# Mutating a nanobody against a tail assembly protein

Target, a tail assembly protein or one domain of it: MTHDVVTIADVRARRWCVSGAREFCRAHQLDWQQFVREGLPCSVMLATGNDMARQLVEDVRKRSASDGR

Starting binder, a nanobody (VHH) of 121 residues: QVQLQESGGGLEQPGGSLRLSCATSGVILSDYIIGWYRQAPGKQRELVATFIGGDEIDYADFVEGRFTISRDNAKNTVYLQMNGLRPEDTAVYYCHAVLLEYSGGPRKNYWGQGTQVTVSS

A model of the two together, with the target as the first chain:
């Protein structure tokens, strides 16, 4: 299910601050180290209810659809 | 193939310093999230310091300004300068790399063998 994860690359593709992503993980009790190494599942990101997380999930779904997977 | 080899660990006294090196092959350093983790006996592996794209660096809170990560692209080497060492810094230190950009498949994490850092109590 790795194509269903949000990664640091997705944050950088939007040119968002990576330190802000770290604070986002802290605020929502998300595993920052897992995010760095593997990414976080889209379902986990959506469960936060956060608008930035929703936008990142949309980006993941767009690149997954483009890969034909 | 990506290879990571740590060196520079050893025994030090509290307040002392060590410089860890991670020699890399098979990578262009700027293409990777690359840095250092540590694992003390009975504990989970934890992030110490890492490059997370370009020159952007993330340090764990416990570092408290005591450690500095750096790299030399010409030598394909990443360093961790450790100052103000404390007994709680005792751990095996691992070099870690993962490709920064999405590649369309499972993310491959690369780890070195580790280098022991021991700070006497």
């Amino acid at each position: 299910m790795t194509h269903d994860v949000v990664t640091i690359a997705d944050v950088r593709a939007r040119r968002w601050c990576v330190s802000g992503a770290r604070e986002f993980c802290r605020a929502h009790q998300l595993d920052w180290q897992q995010f760095v190494r593997e990414g976080l599942p889209c379902s986990v990101m959506l469960a936060t209810g956060n608008d930035m997380a929703r936008q990142l999930v949309e980006d993941v779904r767009k690149r997954s659809a483009s890969d034909g997977r | 193939q990506v290879q990571l080899q740590e060196s520079g660990g050893g025994l030090e006294q509290p307040g002392g310093s060590l410089r860890l090196s991670c020699a890399t092959s098979g990578v262009i350093l700027s293409d990777y999230i690359i840095g250092w983790y540590r694992q003390a006996p009975g504990k989970q592996r934890e992030l110490v310091a890492t490059f997370i794209g370009g020159d952007e660096i993330d340090y764990a809170d416990f570092v408290e300004g005591r450690f500095t990560i750096s790299r030399d692209n010409a030598k394909n080497t990443v360093y961790l300068q450790m100052n103000g060492l404390r007994p709680e810094d005792t751990a095996v230190y691992y070099c870690h790399a993962v490709l920064l950009e999405y590649s369309g498949g499972p993310r491959k994490n690369y780890w070195g063998q580790g280098t022991q850092v021991t700070v006497s109590s």

The target site is largely helical and rich in arginine: Arg12, Arg22, Arg26, Arg37 and Arg63 lie among nonpolar residues such as Ile8, Val18, Trp32 and Val36. The nanobody meets it with its three binding loops (CDR1 to CDR3) and part of its framework. Numbering is sequential along each chain and follows no antibody scheme.

Every structure here is modelled, and every statement about binding rests on a calculated score, with nothing measured. Each candidate is made from the running best and compared with it.

## 1. G104F

G104F, in CDR3, is predicted to be harmful. Gly104 only grazes the target's Asp67, and with phenylalanine there the complex cannot be modelled reliably. The ring may be hard to accommodate in this design, but the contacts do not show why.

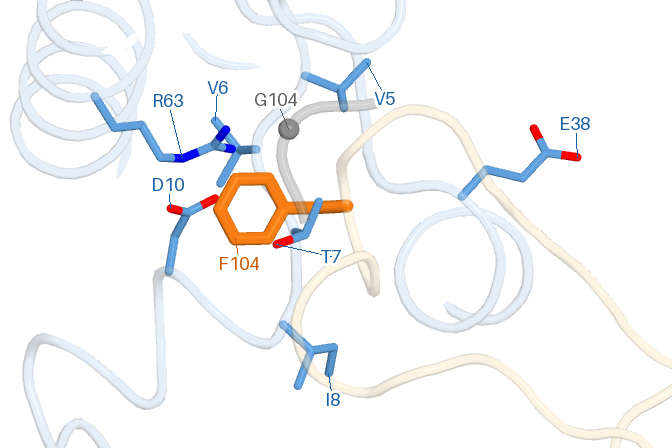
G104F overlaid on the earlier pose near target Val5, Thr7 and Arg63, with the old side chain gray, the new one orange and target residues blue. Throughout, dashed lines are the polar contacts of just the one model drawn; only those that persist from model to model count as bonds in the text.

## 2. G54D and R107E

The candidate with G54D in CDR2 and R107E in CDR3 scores below the running best. Gly54 lies at the edge of target Arg12, while Arg107 rests against target Thr7 and Glu38. No dependable pose emerges. A glutamate beside Glu38 could be repelled, although either mutation may be responsible.

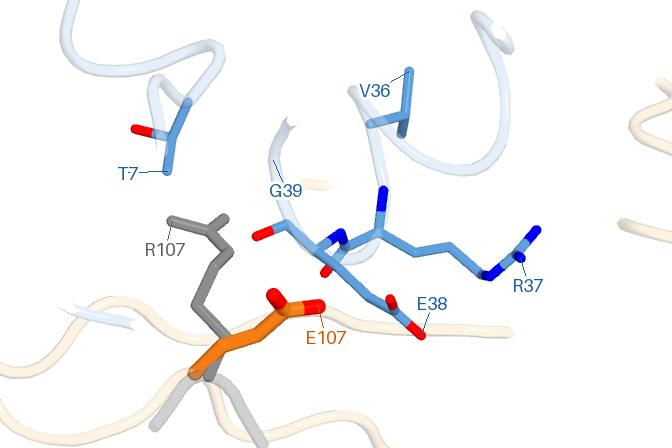
R107E overlaid on the earlier pose, with target Thr7, Arg37 and Glu38.

## 3. V98F and N109R

Together, the CDR3 mutations V98F and N109R are disfavored by the calculation. Val98 brushes target Val36 and Arg37, and Asn109 lies against Arg37 and hydrogen-bonds to its backbone. The candidate's placement is uncertain. Both new side chains are larger, and Arg109 would bring like charge near Arg37, so crowding and repulsion are both plausible.

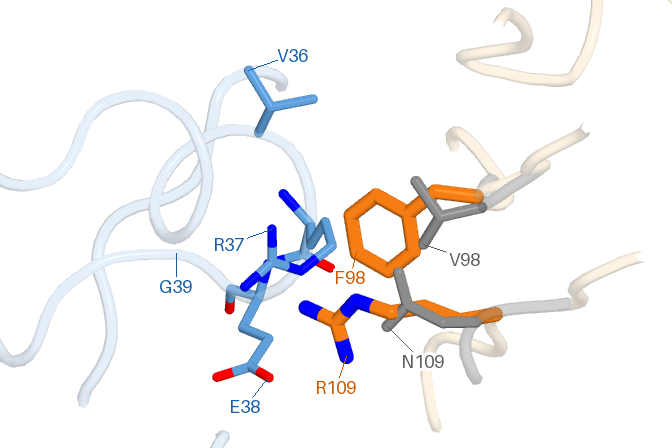
N109R and V98F overlaid on the earlier pose, with target Val36, Arg37 and Glu38.

## 4. D58E and R107K

D58E in CDR2 with R107K in CDR3 is inferior by the score. Asp58 forms a salt bridge with target Arg22 and a hydrogen bond with target Trp32, and Arg107 meets target Thr7 and Glu38. Both mutations preserve charge, yet no reliable pose results, which suggests that length or shape matters at one position or both.

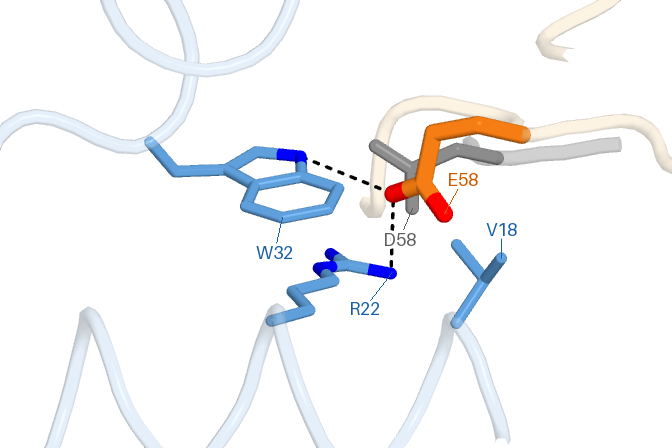
D58E with target Val18, Arg22 and Trp32.

## 5. P106Q

P106Q is predicted to be harmless, scoring about level with the running best. Neither proline nor glutamine at this CDR3 position holds a lasting contact with the target, and the loop appears not to need the rigid ring. The starting design is retained.

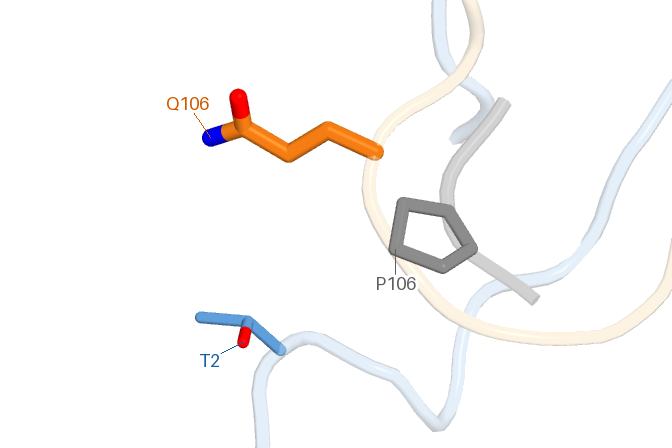
P106Q with target Thr2.

## 6. D58N and P106V

Combining D58N in CDR2 with P106V in CDR3 scores below the running best. The complex is too uncertain to read. Asparagine keeps the size of Asp58 but lacks the charge for the salt bridge to target Arg22. Since position 106 makes no lasting contact and tolerates glutamine, D58N is the likelier cause.

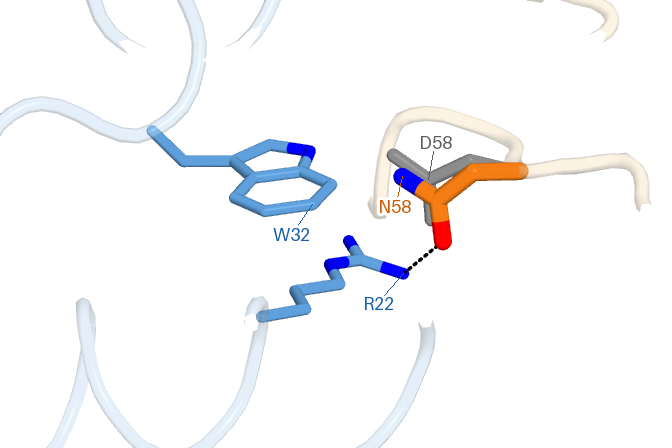
D58N with target Arg22 and Trp32.

## 7. I52L

I52L, in CDR2, is predicted to be helpful. Ile52 reaches only target Val18, whereas Leu52 lies against Val18, Trp32 and Val36. Leucine branches one carbon farther from the backbone, which probably lets it fill this nonpolar patch better. The binder's Leu100 also gains contact with target Ile8. This candidate becomes the running best.

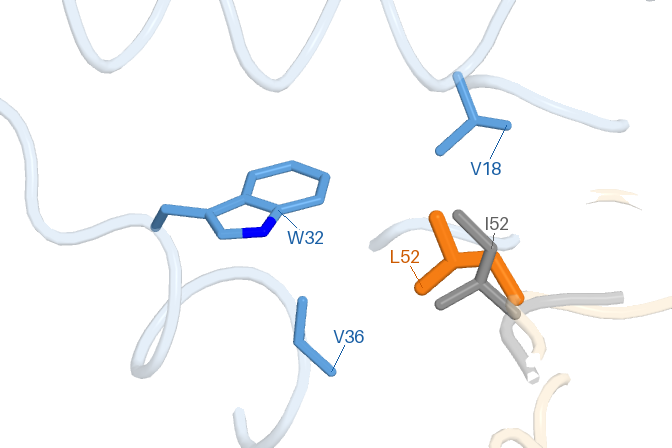
I52L with target Val18, Trp32 and Val36.

## 8. L99D

The calculation disfavors L99D. This CDR3 position has no persistent target contact with either side chain, so the contacts leave the result unexplained. Replacing a nonpolar residue with a charged one may unsettle the loop itself.

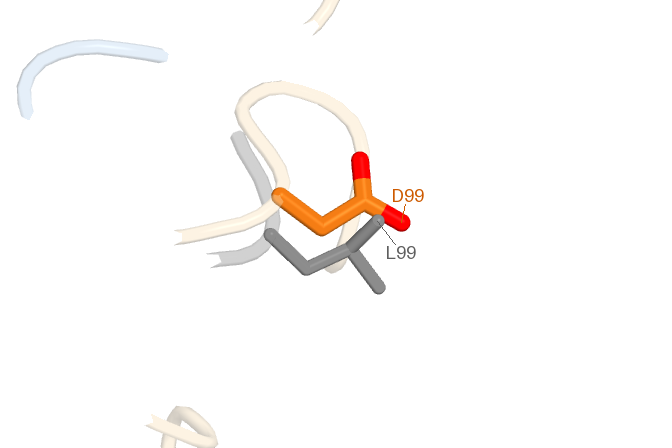
L99D, with no target residue close enough to be drawn.

## 9. G53N and D58E

The CDR2 pair G53N and D58E scores far below the running best. In that design, the backbone of Gly53 hydrogen-bonds to target Arg12, and Asp58 engages target Arg22 and Trp32. The candidate yields no trustworthy pose. Added bulk at 53 or added length at 58 could disturb these bonds, but the effects cannot be separated here.

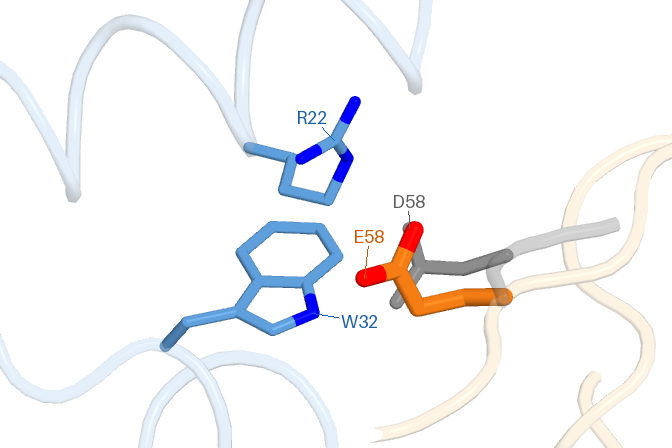
D58E with target Arg22 and Trp32.

## 10. E56D and E101R

E56D in CDR2 with E101R in CDR3 is far superior by the score. Asp56 keeps both the salt bridge to target Arg12 and the contact with target Val18 that Glu56 makes, and position 101 only skims target Ala9 before and after. Elsewhere on the binder, Tyr102 gains contact with target Val5 and Thr7, while Leu100 loses target Ile8.

The shorter acid may hold its salt bridge with less flexibility, or the charge reversal may reposition CDR3. Neither is tested alone, and both are carried forward in the new running best.

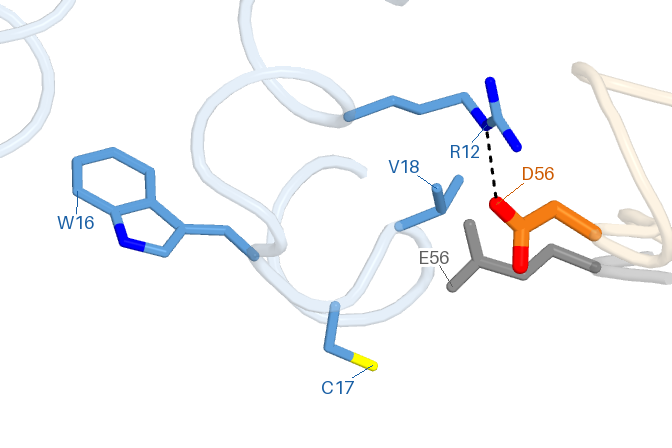
E56D with target Arg12, Trp16, Cys17 and Val18.

## 11. G54A and D56N

G54A and D56N, both in CDR2, are together predicted to be very harmful. Ala54, like the glycine, is only marginally in touch with target Arg12. Asn56 trades the salt bridge with Arg12 for a hydrogen bond and leaves target Val18. In CDR3, Leu100 loses target Ala9, and Tyr102 loses target Val5 and Thr7. The missing charge is a likely cause, though alanine may also constrain the loop.

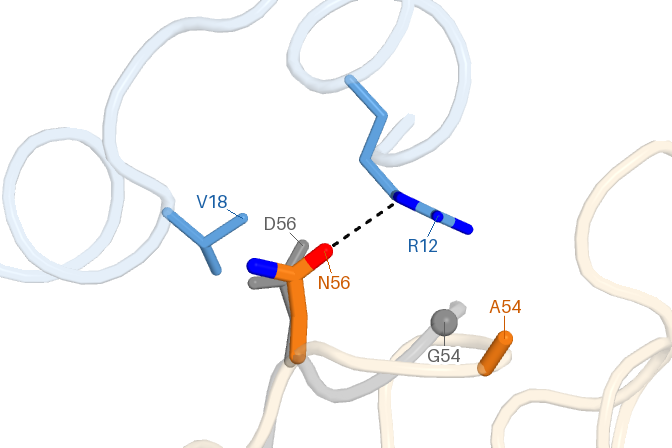
D56N and G54A with target Arg12 and Val18.

## 12. L52T and D58I

The calculation strongly disfavors the CDR2 mutations L52T and D58I. No credible pose remains. Threonine is small and polar for the patch that Leu52 covers, and isoleucine can form neither the salt bridge to target Arg22 nor the hydrogen bond to target Trp32. Either mismatch could account for the drop.

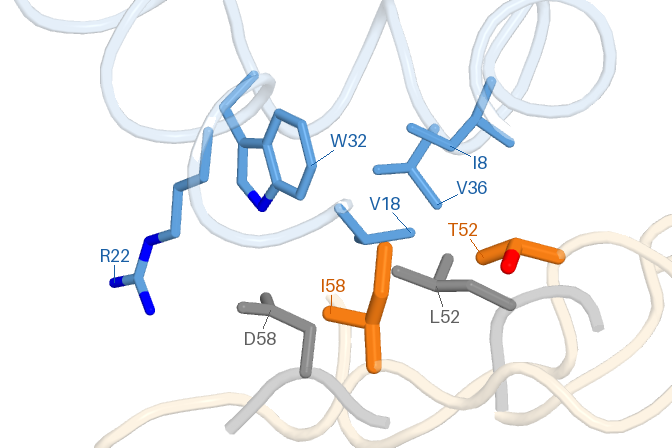
D58I and L52T with target Val18, Arg22, Trp32 and Val36.

## 13. G53Q and L100Y

With G53Q in CDR2 and L100Y in CDR3, the candidate is far inferior by the score. Gln53 just grazes target Arg12, as glycine does in the running best. Tyr100 keeps the leucine's contact with target Ala9 but not with Arg12. The binder's Ile33, Leu52 and Asp56 lose target Ile8, Trp32 and Val18, respectively, which suggests that the added bulk shifts the nanobody off the nonpolar surface.

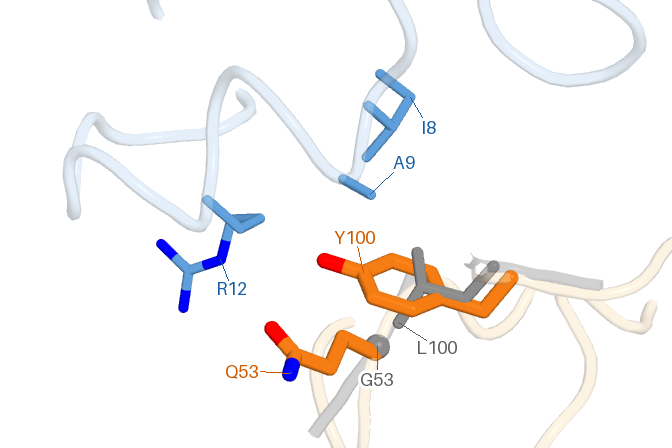
L100Y and G53Q with target Ile8, Ala9 and Arg12.

## 14. V98N and S103R

V98N with S103R, both in CDR3, scores far below the running best. Asn98 gains a hydrogen bond to the backbone of target Arg37, but the binder's Asn109 loses its own bond to that backbone. Arg103 comes only into faint contact with target Asp67, and Tyr102 parts from target Val5 and Thr7. The new hydrogen bond seems merely to replace an existing one.

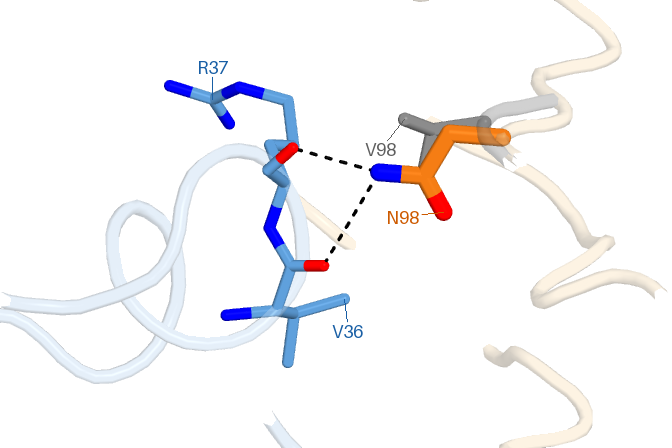
V98N with target Val36 and Arg37.

## 15. L52I

L52I, a reversion in CDR2, is predicted to be very harmful. Isoleucine again reaches only target Val18, giving up Trp32 and Val36. The binder's Ile33 moves from target Ile8 to Val36, Asp61 loses its salt bridge to target Arg26, and Asn109 loses its hydrogen bond to the Arg37 backbone. The shape of residue 52 thus appears to influence how the whole nanobody sits.

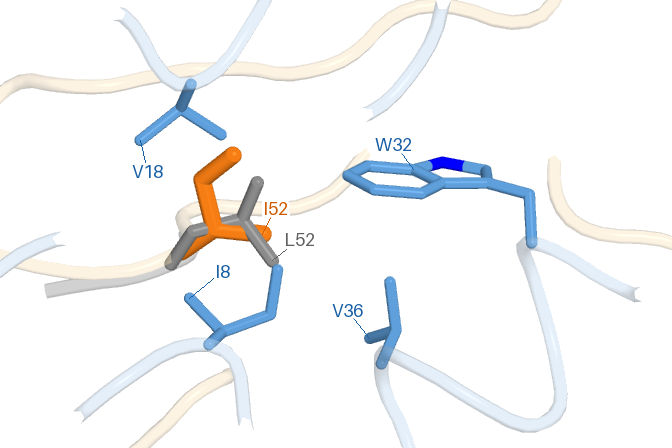
L52I with target Ile8, Val18, Trp32 and Val36.

## 16. G53N

On its own, G53N in CDR2 is strongly disfavored by the calculation. Gly53 sits just beside target Arg12, and with asparagine the model finds no reliable arrangement. The position may lack room for a side chain or need a backbone shape that glycine adopts more easily. Either would fit the other candidates mutated here.

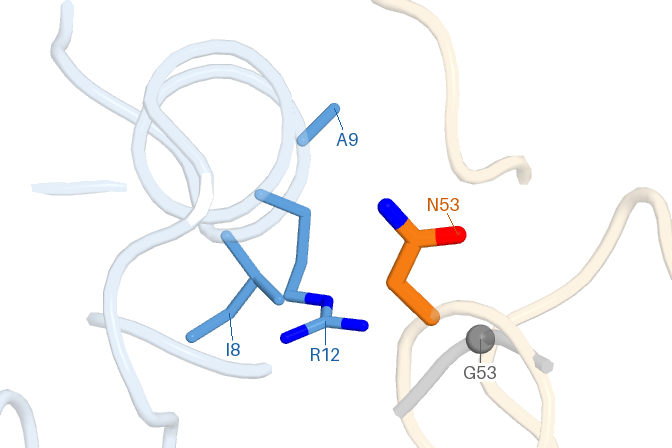
G53N with target Ile8, Ala9 and Arg12.

## 17. S103R

S103R alone scores about the same as the running best and is not kept. Neither side chain at this CDR3 position contacts the target consistently, and the binder's Tyr102 loses target Arg63 at no apparent cost. This points to V98N as the main liability in candidate 14.

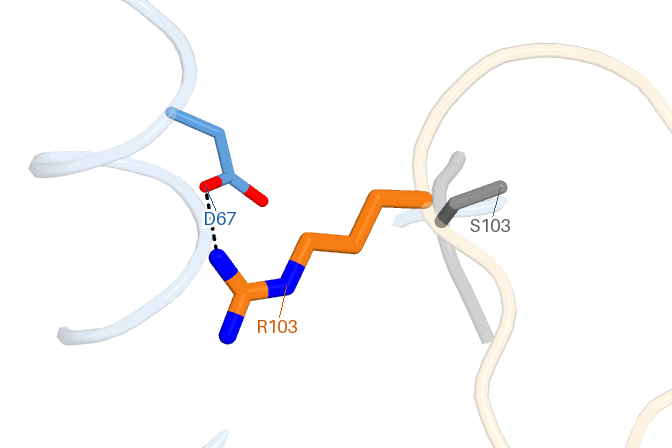
S103R with target Asp67.

## 18. S103R and G104F

The CDR3 pair S103R and G104F is predicted to be harmless, with no clear gain. Arg103 stays clear of the target, while Phe104 reaches target Asp67 and Arg69, where glycine has no lasting contact. The binder's Tyr102 loses target Val5 and Thr7, so the changes may cancel. G104F is disfavored in the starting design, so its effect seems to depend on the surrounding sequence.

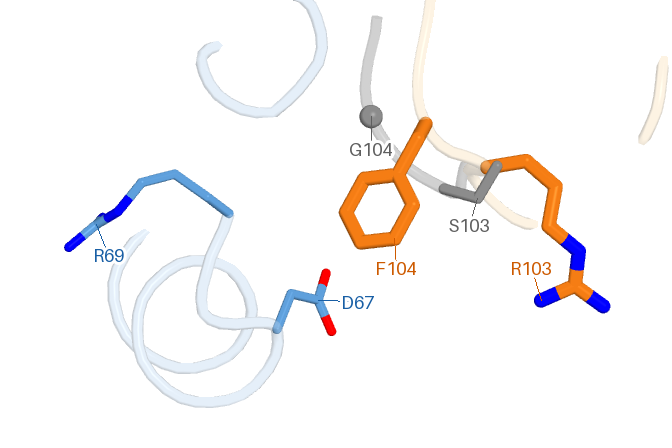
G104F and S103R with target Asp67 and Arg69.

## 19. I33V and L52F

I33V in CDR1 with L52F in CDR2 is far inferior by the score. Val33 keeps only a slight touch on target Ile8 and Val36, while Phe52 adds Ile8 to the patch that leucine covers. The binder's Tyr102 gains hydrogen bonds to target Arg63 and Asp67, and Arg107 gains target Thr7. However, His96, Leu100 and Tyr102 lose target Arg37, Ala9 and Val5, respectively. The ring may displace CDR3, or valine may be too small, and the new contacts do not compensate.

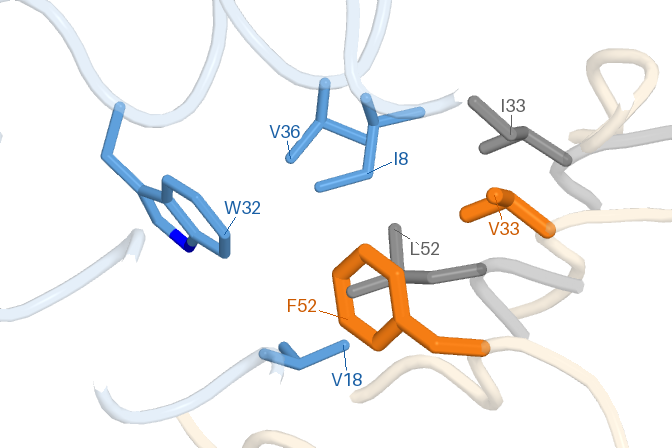
L52F and I33V with target Ile8, Val18, Trp32 and Val36.

## The final design

The best design overall is candidate 10, carrying I52L, E56D and E101R. It scores far above the start, and its predicted interface is moderately confident.

Final sequence: QVQLQESGGGLEQPGGSLRLSCATSGVILSDYIIGWYRQAPGKQRELVATFLGGDDIDYADFVEGRFTISRDNAKNTVYLQMNGLRPEDTAVYYCHAVLLRYSGGPRKNYWGQGTQVTVSS

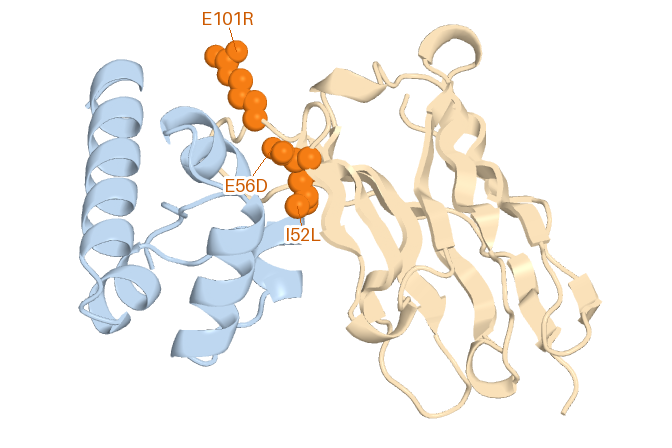
The final complex, with the target pale blue, the binder pale orange and the side chains that differ from the start as orange spheres.

## What the predictions favor for this target

The predictions favor a close nonpolar fit bordered by acids. Leucine at binder position 52 covers target Val18, Trp32 and Val36 and is the only mutation favored in isolation. Nearby, binder Ile33 meets target Ile8, and Leu100 meets target Ala9 and Arg12.

The binder's Asp56 pairs with target Arg12, Asp58 with Arg22 and Trp32, and Asp61 with Arg22 and Arg26. Short acids appear best at 56 and 58, although both are only changed alongside other mutations, and the gain with Asp56 may owe something to Arg101. Target Arg37 is held by binder Tyr37, His96 and Trp111, with Asn109 bonding to its backbone, while binder Tyr102 lies against target Val5, Thr7 and Arg63.

The calculation argues against isoleucine at binder position 52, replacing Gly53 and placing an acid at 99. Less directly, it argues against neutralizing 56 or 58 and against replacing Val98. Positions 103 and 106 tolerate the single mutations tried but bring no predicted gain, and new contacts are not favored when they come at the expense of established ones.